# A minibinder against a CheX-like domain from Planctomycetota

## The starting design and how it sits

The target is a chemotaxis phosphatase CheX-like domain-containing protein from Planctomycetota, and the binder is a 67-residue miniprotein. All structures and binding effects described here are computed, and experiments would be needed to confirm them.

Target sequence: MIDQVCLSDALLEGAKEVFGTMIFMDIEESSEPDQQIEGDALLGSITFMGDLEGCMAICCGDSCAKTIAANMLGMEPDDQISRDDINDAIGEVTNMVMGSVKARLNGTVGNLNVSIPTVVRGQKIENSLGDPENKVSVKVNIEDEYAAEFLLLYREGSG

Starting binder sequence: GLWAPQVKNGKLVIQPFDADNEEEAEEEADELLSESDLSDEEFAYYKEAIMKEARSMIKIMKERRAQ

The predicted pose of the binder on its target:
């Protein structure tokens, strides 16, 4: 049985590494455990299997996603960035964070293969579904401005 | 094991489902999405997202089993 603290640490540190080195945005764990992502939002997700199987997801608001995309493209926040470009950026971020998490877990959980990432849009994203014993949630603030949440849903791998 | 983003009660959620091939994944996706009150357009939107990720993972599952 994997330690949930180990998973949450890998998720937070993996996210910090990617955002800091690839996107140039600072992430801090949220001081508000009840924080919610309001309005239009994006959910990037990626599925994995191996010694552990599950799904990692990133949930952020539309304004946050636009800023992430702008930073990755070398554009300004005020620039016109197409909806497809924003979705692609969130997918790439999801993939990079999963890669960092996978690397950090390698000594504990190995043989992980990952899917292509998927990005969907919606309103008032609720990320609390699932059994607490099989879910890790890390709520963060990005650039002291944007609420976001990283999720890891998992179960013991079946092969 | 597969995992799907979908919408329940107007909220995006992630839910596990089991399928060994694309036909089974499609049947499960239809069942999961039917639990929500979705327009035809919303249903198609989320189903395509589920199937895209499912096809990717089913390929991985087959490759691992062939080892």
């Amino acid at each position: 049985m994997i330690d949930q603290v180990c998973l949450s640490d890998a998720l937070l540190e993996g996210a910090k590494e990617v955002f800091g080195t690839m996107i140039f945005m600072d992430i801090e764990e949220s001081s508000e455990p009840d924080q919610q992502i309001e309005g239009d939002a994006l959910l990037g997700s990626i599925t994995f299997m191996g010694d552990l199987e599950g799904c990692m997801a990133i949930c952020c608001g539309d304004s946050c996603a636009k800023t992430i995309a702008a930073n990755m493209l070398g554009m300004e926040p005020d620039d016109q960035i197409s909806r497809d470009d924003i979705n692609d950026a969130i997918g790439e971020v999801t993939n990079m964070v999963m890669g960092s998490v996978k690397a950090r877990l390698n000594g504990t959980v190995g043989n992980l293969n990952v899917s292509i990432p998927t990005v969907v849009r919606g309103q008032k994203i609720e990320n609390s579904l699932g059994d607490p014993e099989n879910k890790v949630s890390v709520k963060v603030n990005i650039e002291d401005e944007y609420a976001a949440e990283f999720l890891l849903l998992y179960r013991e791998g079946s092969g | 094991g597969l995992w799907a983003p979908q919408v329940k009660n107007g909220k995006l959620v992630i839910q596990p489902f089991d399928a060994d091939n694309e036909e089974e994944a499609e049947e499960e996706a239809d069942e999961l999405l039917s639990e929500s009150d979705l327009s035809d357009e919303e249903f198609a939107y989320y189903k395509e997202a589920i199937m895209k990720e499912a096809r990717s993972m089913i390929k991985i599952m087959k490759e691992r089993r062939a080892q």

The binder lays two strands and its second helix against a site made of target strands and loops. On the binder's strands, Trp3 lies over the target's Thr47, Gly54, Cys55, Leu153 and Tyr154, while Leu12 and Ile14 meet target Leu43. Just beyond them, binder Asp18 forms a salt bridge with target Arg155. The helix runs from Tyr45 and Tyr46, beside target Val120, through Glu53, among the target's serines and threonines, to Met57, Ile60, Met61 and Arg64 around target Met49.

Mutations always refer to the binder, and each design is made from and compared with the best design so far, initially this one.

## The face of the binding helix

Y46H is predicted to be damaging. In the starting design, binder Tyr46 rests on target Val120 and hydrogen-bonds to the backbone of Arg121. Histidine is shorter and more polar, so it may be unable to provide both contacts. The model cannot place this binder reliably, which leaves that explanation an inference.

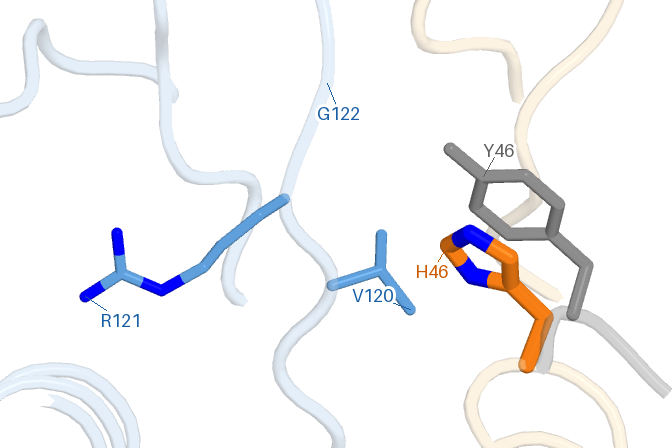
Y46H beside target Val120, Arg121 and Gly122, with the old side chain in gray, the new one in orange and target residues in blue. Here and below, any dashes link polar atoms that lie close in one sampled model; some don't hold up in repeat predictions, and the text doesn't count them.

M61F is expected to reduce affinity. Both side chains at this helix position lie against target Met49, and the only contact lost is farther off, between binder Glu53 and target Ile46. A rigid ring may fit less comfortably than flexible methionine, but the contacts do not settle the cause.

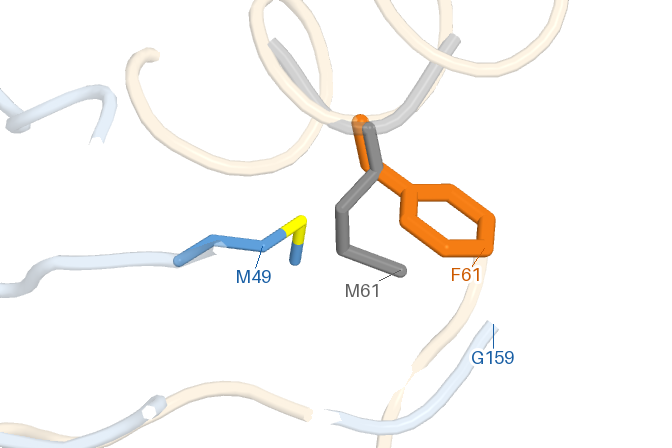
M61F with target Met49 and Gly159.

With E53V, no real change in affinity is expected. In mid-helix, binder Glu53 hydrogen-bonds to the target's Ser45, Thr47, Ser115 and Thr118, whereas valine only rests against Thr118. Binder Lys52 and Ser56 also lose their packing on target Ile116. That so much can go unmissed suggests the glutamate's bonds only just repay the cost of taking a charge out of water. The design keeps Glu53 for now.

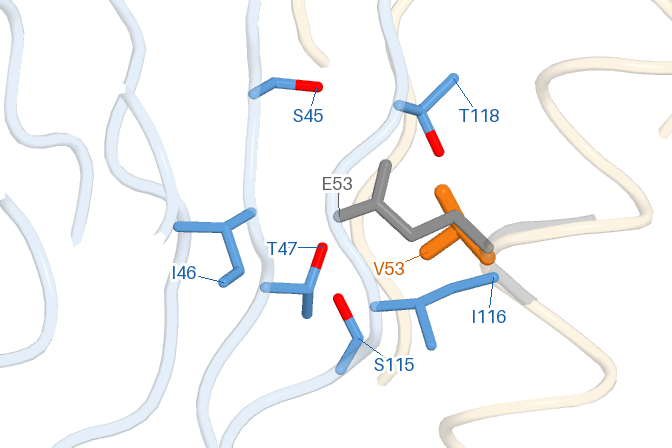
E53V among target Ser45, Ile46, Thr47, Ser115, Ile116 and Thr118.

## The strands and the middle of the helix

The pair I14L/S56F is expected to hurt. Ile14, on the binder's second strand, sits against the target's hydrophobic Leu43, Cys55 and Leu153. Ser56, on the helix, fits against target Ser115 and Ile116 and hydrogen-bonds to the latter's backbone. Leucine changes the branching at the first site, and phenylalanine replaces a small hydrogen-bonding group with a bulky ring at the second. No dependable binding arrangement emerges, and either mutation could be responsible.

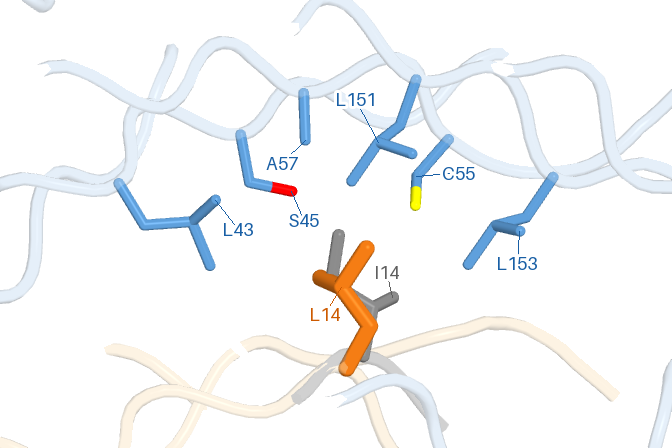
I14L with target Leu43, Ser45, Cys55, Ala57, Leu151 and Leu153.

K52M is predicted to be tolerated. Binder Lys52 leans on target Ile116 from the helix, while methionine only grazes it. Neither the positive charge nor this contact seems to contribute much, and with nothing gained, lysine stays.

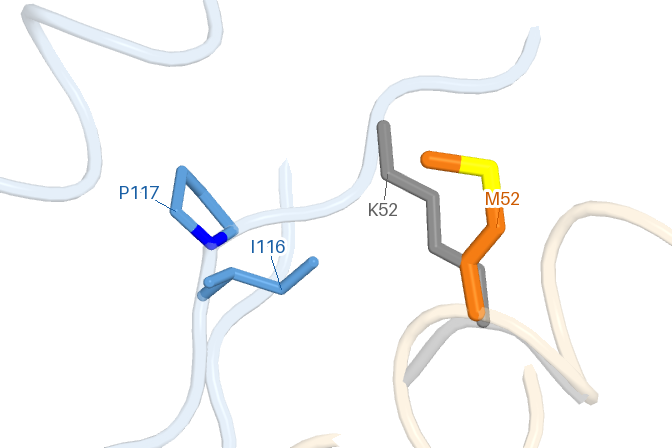
K52M next to target Ile116 and Pro117.

V13T should likewise leave predicted affinity about where it is. On the second strand, binder Val13 touches target Leu129, and the similarly shaped but polar threonine touches Glu126 instead. Elsewhere, binder Trp3 picks up the target's Glu53, while the binder's own Glu53 loses target Ile46. These exchanges appear to balance, and the mutation is not carried forward.

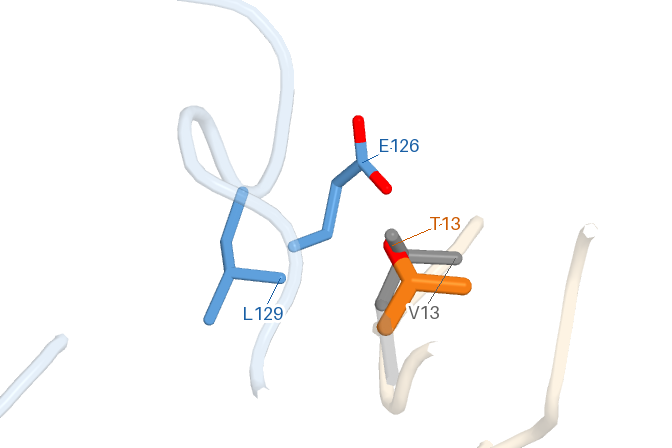
V13T with target Glu126 and Leu129.

For W3V/Y45F, the prediction is severely damaging. Valine is too small to cover the broad patch that binder Trp3 spans from the first strand, including target Cys55 and Leu153. On the helix, phenylalanine keeps the ring that Tyr45 sets against target Val120, but lacks the hydroxyl for a bond to the Arg121 backbone. The model finds no convincing placement for the binder, and the two likely losses cannot be separated.

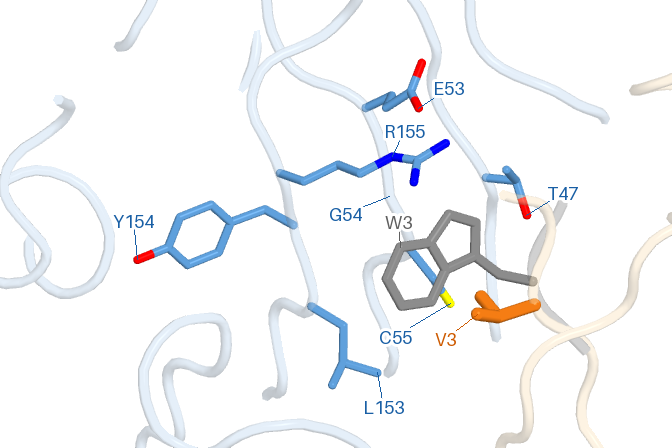
W3V with target Thr47, Glu53, Gly54, Cys55, Leu153, Tyr154 and Arg155.

Together, P5V/S56L are expected to reduce affinity. On the first strand, valine keeps the contact of binder Pro5 with target Val120 and adds Leu43. On the helix, leucine still meets target Ser115 and Ile116 but gives up serine's hydrogen bond to the Ile116 backbone. Nearby, binder Glu53 loses its bonds to target Ser45 and the Thr47 backbone, along with its contact with Ile46. Crowding by leucine could explain this, although the pair alone cannot show it.

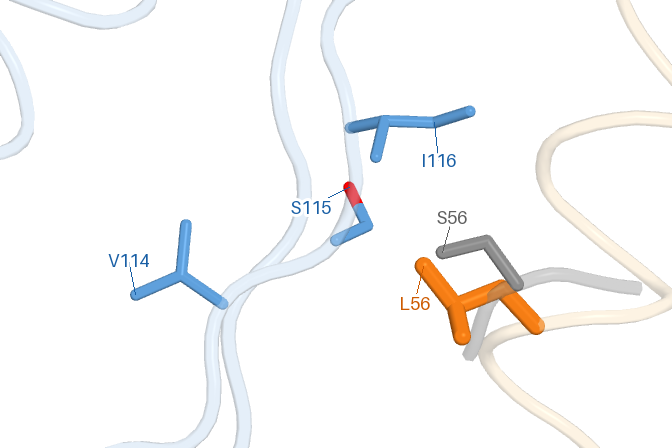
S56L against target Val114, Ser115 and Ile116.

E53Q is predicted to be advantageous. Where the binder's glutamate bonds mainly to target hydroxyl groups, glutamine bonds to the backbone of Ser45 and Ile116 while still lying against Thr47 and Thr118. Its amide can donate hydrogen bonds to backbone carbonyls and has no charge to bury. This would fit the valine result too: removing the charge and the bonds breaks even, while a neutral side chain that still bonds comes out ahead. This becomes the best design so far.

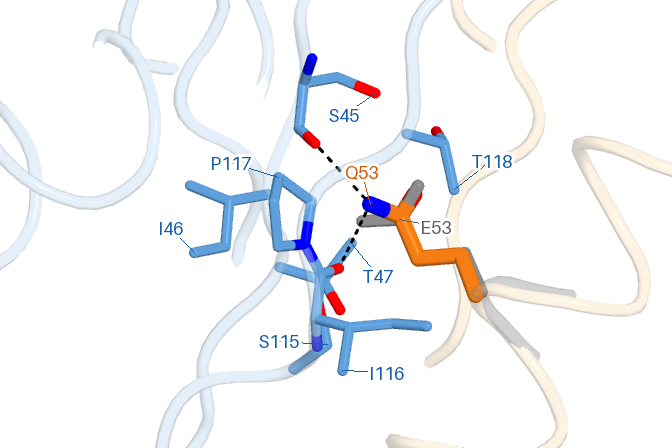
E53Q with target Ser45 to Thr47 and Ser115 to Thr118.

Shortening a side chain on the second strand with I14A is expected to hurt. Alanine only brushes target Cys55 and Leu153 and no longer reaches Leu43, probably leaving this hydrophobic patch underfilled. Binder Gly1 also loses a backbone hydrogen bond to target Glu53. A new bond from binder Gln53 to target Thr118 does not make up the difference.

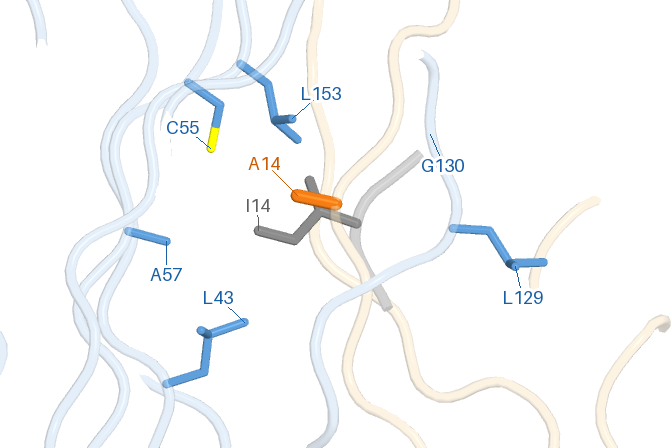
I14A with target Leu43, Cys55, Ala57, Leu129 and Leu153.

P5V, now on its own, is expected to enhance affinity. In the Gln53 design, binder Pro5 only skims the target's Leu43, Ser45, Thr118 and Val120. Valine settles onto Leu43, although binder Ile14 lets go of that residue. Valine also suits a strand better than proline does, which may contribute. The result points to S56L as the likelier problem in the earlier pair, with the caveat that position 53 has changed since. Val5 joins Gln53 in the best design so far.

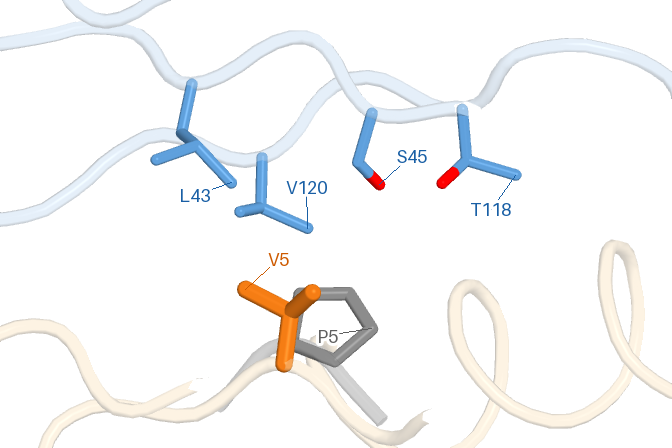
P5V with target Leu43, Ser45, Thr118 and Val120.

## Along and around the binding helix

The charge reversal E48K is predicted to be tolerated, without benefit. Neither side chain at this helix position holds a lasting contact with the target. The binder's strands gain a few contacts, including Val5 with target Val120 and Ile14 with Leu43, but these bring no clear advantage. Glu48 is retained.

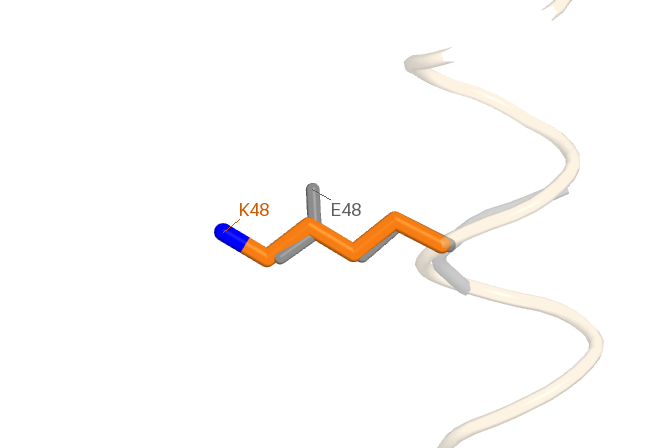
E48K, with no target residue near enough to be drawn.

A large drop in affinity is expected from Y45N/I60F. Asparagine loses both the packing of binder Tyr45 on target Val120 and its bond to the Arg121 backbone. Farther along the helix, phenylalanine keeps the contacts of Ile60 with target Asn113 and Val114 but misses Met49. Between them, binder Lys52 and Ser56 lose packing on target Ile116, and Gln53 on Thr47. The helix seems loosened at both ends, though neither mutation can be blamed alone.

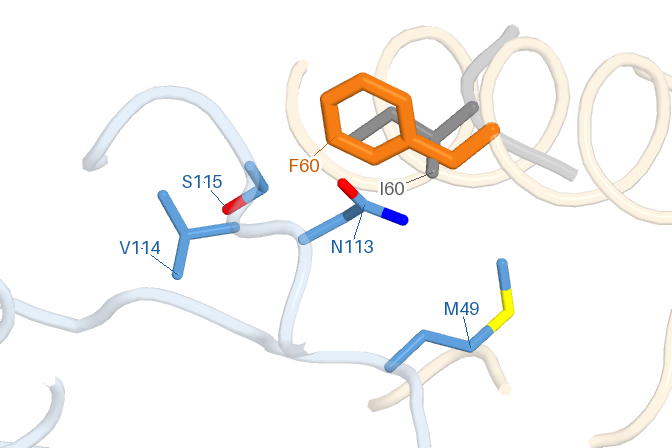
I60F with target Met49, Asn113, Val114 and Ser115.

## The strand pair beside target Leu43

Q6Y/L12A is expected to help. On the first strand, binder Gln6 has no persistent target contact, and tyrosine just reaches target Leu43. On the second, alanine keeps the contact of Leu12 with Leu43 but loses Ile125. Meanwhile, binder Val5 gains target Ser45 and Val7 gains Gly122. The smaller residue may let the strands sit closer, or tyrosine may stabilize them, but their contributions are not separated. Both mutations enter the best design so far.

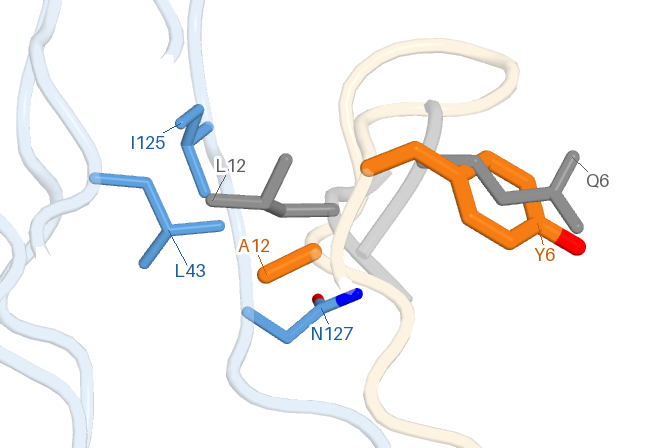
L12A and Q6Y with target Leu43, Ile125 and Asn127.

## Around target Met49 and Arg155

D18E/R64W is predicted to be damaging. In the binder's loop, glutamate preserves the salt bridge of Asp18 with target Arg155. Near the helix end, tryptophan lies on target Met49 and Gly50 but forfeits the hydrogen bonds of Arg64 to Asn113 and to the backbone of Asn111 and Gly159. Binder Trp3 also loses target Tyr154. The missing arginine bonds are a plausible cause, although the longer acid at position 18 could share the blame.

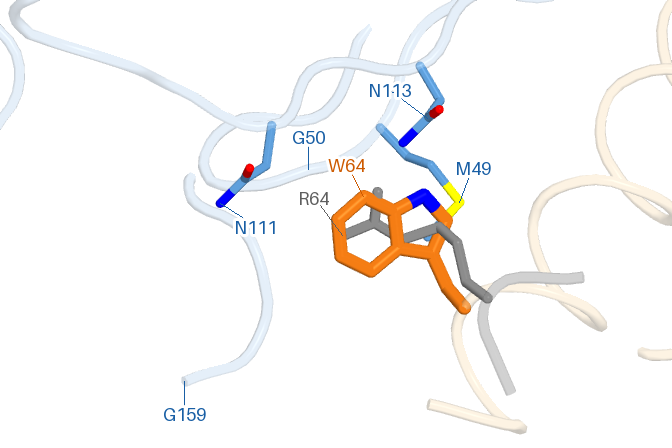
R64W with target Met49, Gly50, Asn111, Asn113 and Gly159.

M57K is expected to hurt badly. Binder Met57 nestles against the target's Thr47, Phe48, Met49 and Ser115, and lysine retains only Met49. The whole binder shifts: Val5 leaves target Leu43, Val7 trades Gly122 and Ile125 for Val120, and new contacts form with target Gln123 and Glu126. The likely reason is that this site offers no acidic partner for a buried positive charge.

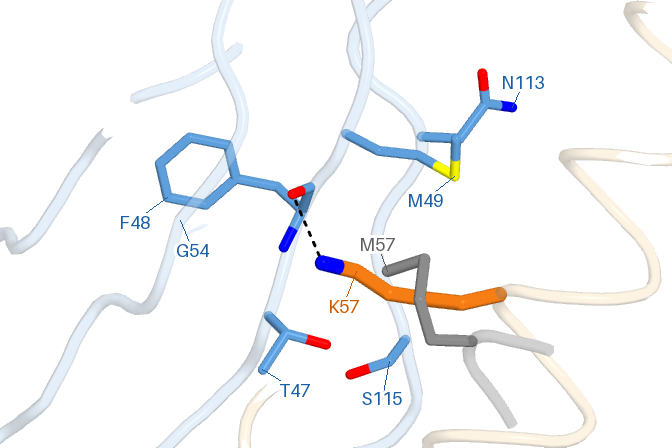
M57K with target Thr47, Phe48, Met49, Gly54, Asn113 and Ser115.

At the binder's N-terminus, G1Y is expected to reduce affinity sharply. Tyrosine keeps the backbone hydrogen bond of Gly1 to target Glu53, and both leans on and hydrogen-bonds to target Arg155. However, binder Asp18 loses its salt bridge with that arginine, and Trp3 loses target Tyr154. The new side chain appears to compete for Arg155, displacing interactions worth more than its own.

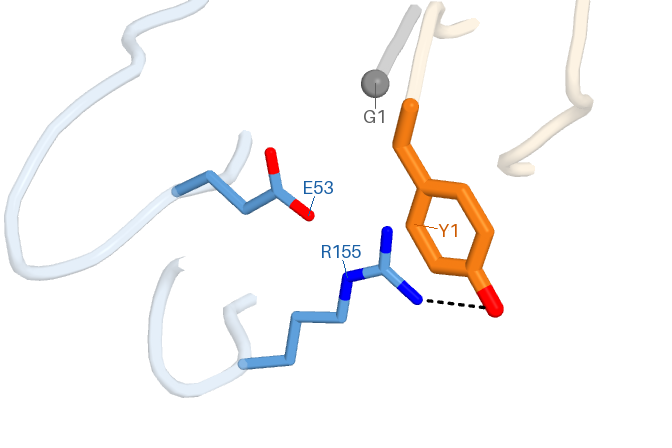
G1Y with target Glu53 and Arg155.

## The outer edge of the first strand

Y6F is predicted to be tolerated, with essentially no change. Both rings at this binder position make only glancing contact with target Leu43, so the tyrosine hydroxyl seems dispensable. Tyr6 stays.

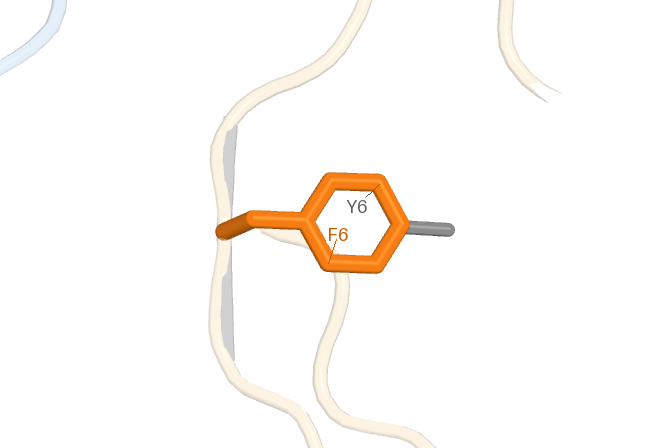
Y6F, with no target residue close enough to be drawn.

## The resulting design and what the target wants

The best design overall carries P5V/Q6Y/L12A/E53Q. It is predicted to be far better than the starting design, and its interface is modelled with confidence.

Final binder sequence: GLWAVYVKNGKAVIQPFDADNEEEAEEEADELLSESDLSDEEFAYYKEAIMKQARSMIKIMKERRAQ

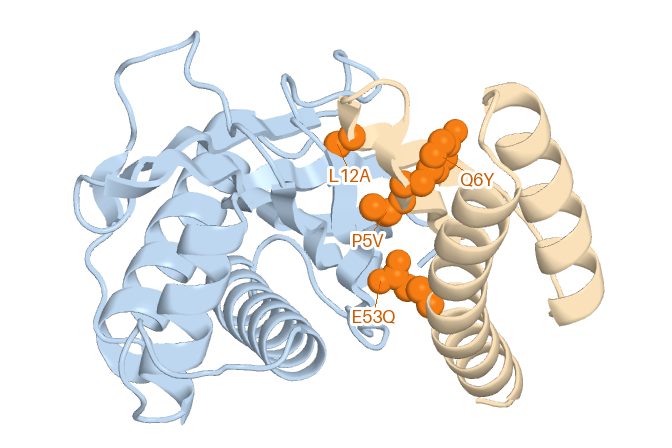
The whole final complex, with the target in pale blue, the binder in pale orange and the side chains that differ from the start as orange spheres.

On the binder's strands, the predictions favor well-fitted hydrophobic side chains: Val5 on target Leu43, Ile14 on Cys55, Leu151 and Leu153, and probably Trp3 across its broad patch. An aromatic residue at position 6 is favored in combination with alanine at 12. Gly1 leaves target Arg155 free to pair with binder Asp18.

On the helix, they favor tyrosines at 45 and 46, bonded to the target's Arg121 backbone, and a neutral amide at 53. Methionines at 57 and 61 cover target Met49, alongside Ile60. Small Ser56 and hydrogen-bonding Arg64 also look worth keeping, although the evidence for positions 3, 45, 56, 60 and 64 comes only from paired mutations. Binder positions 13, 48 and 52 accept the substitutions tried.

The predictions argue most strongly against a positive charge at binder position 57 and a bulky residue at position 1. They also disfavor alanine at 14, histidine at 46, phenylalanine at 61 and, less certainly, large side chains at 56 or the loss of the target's backbone hydrogen bonds with Tyr45 and Arg64.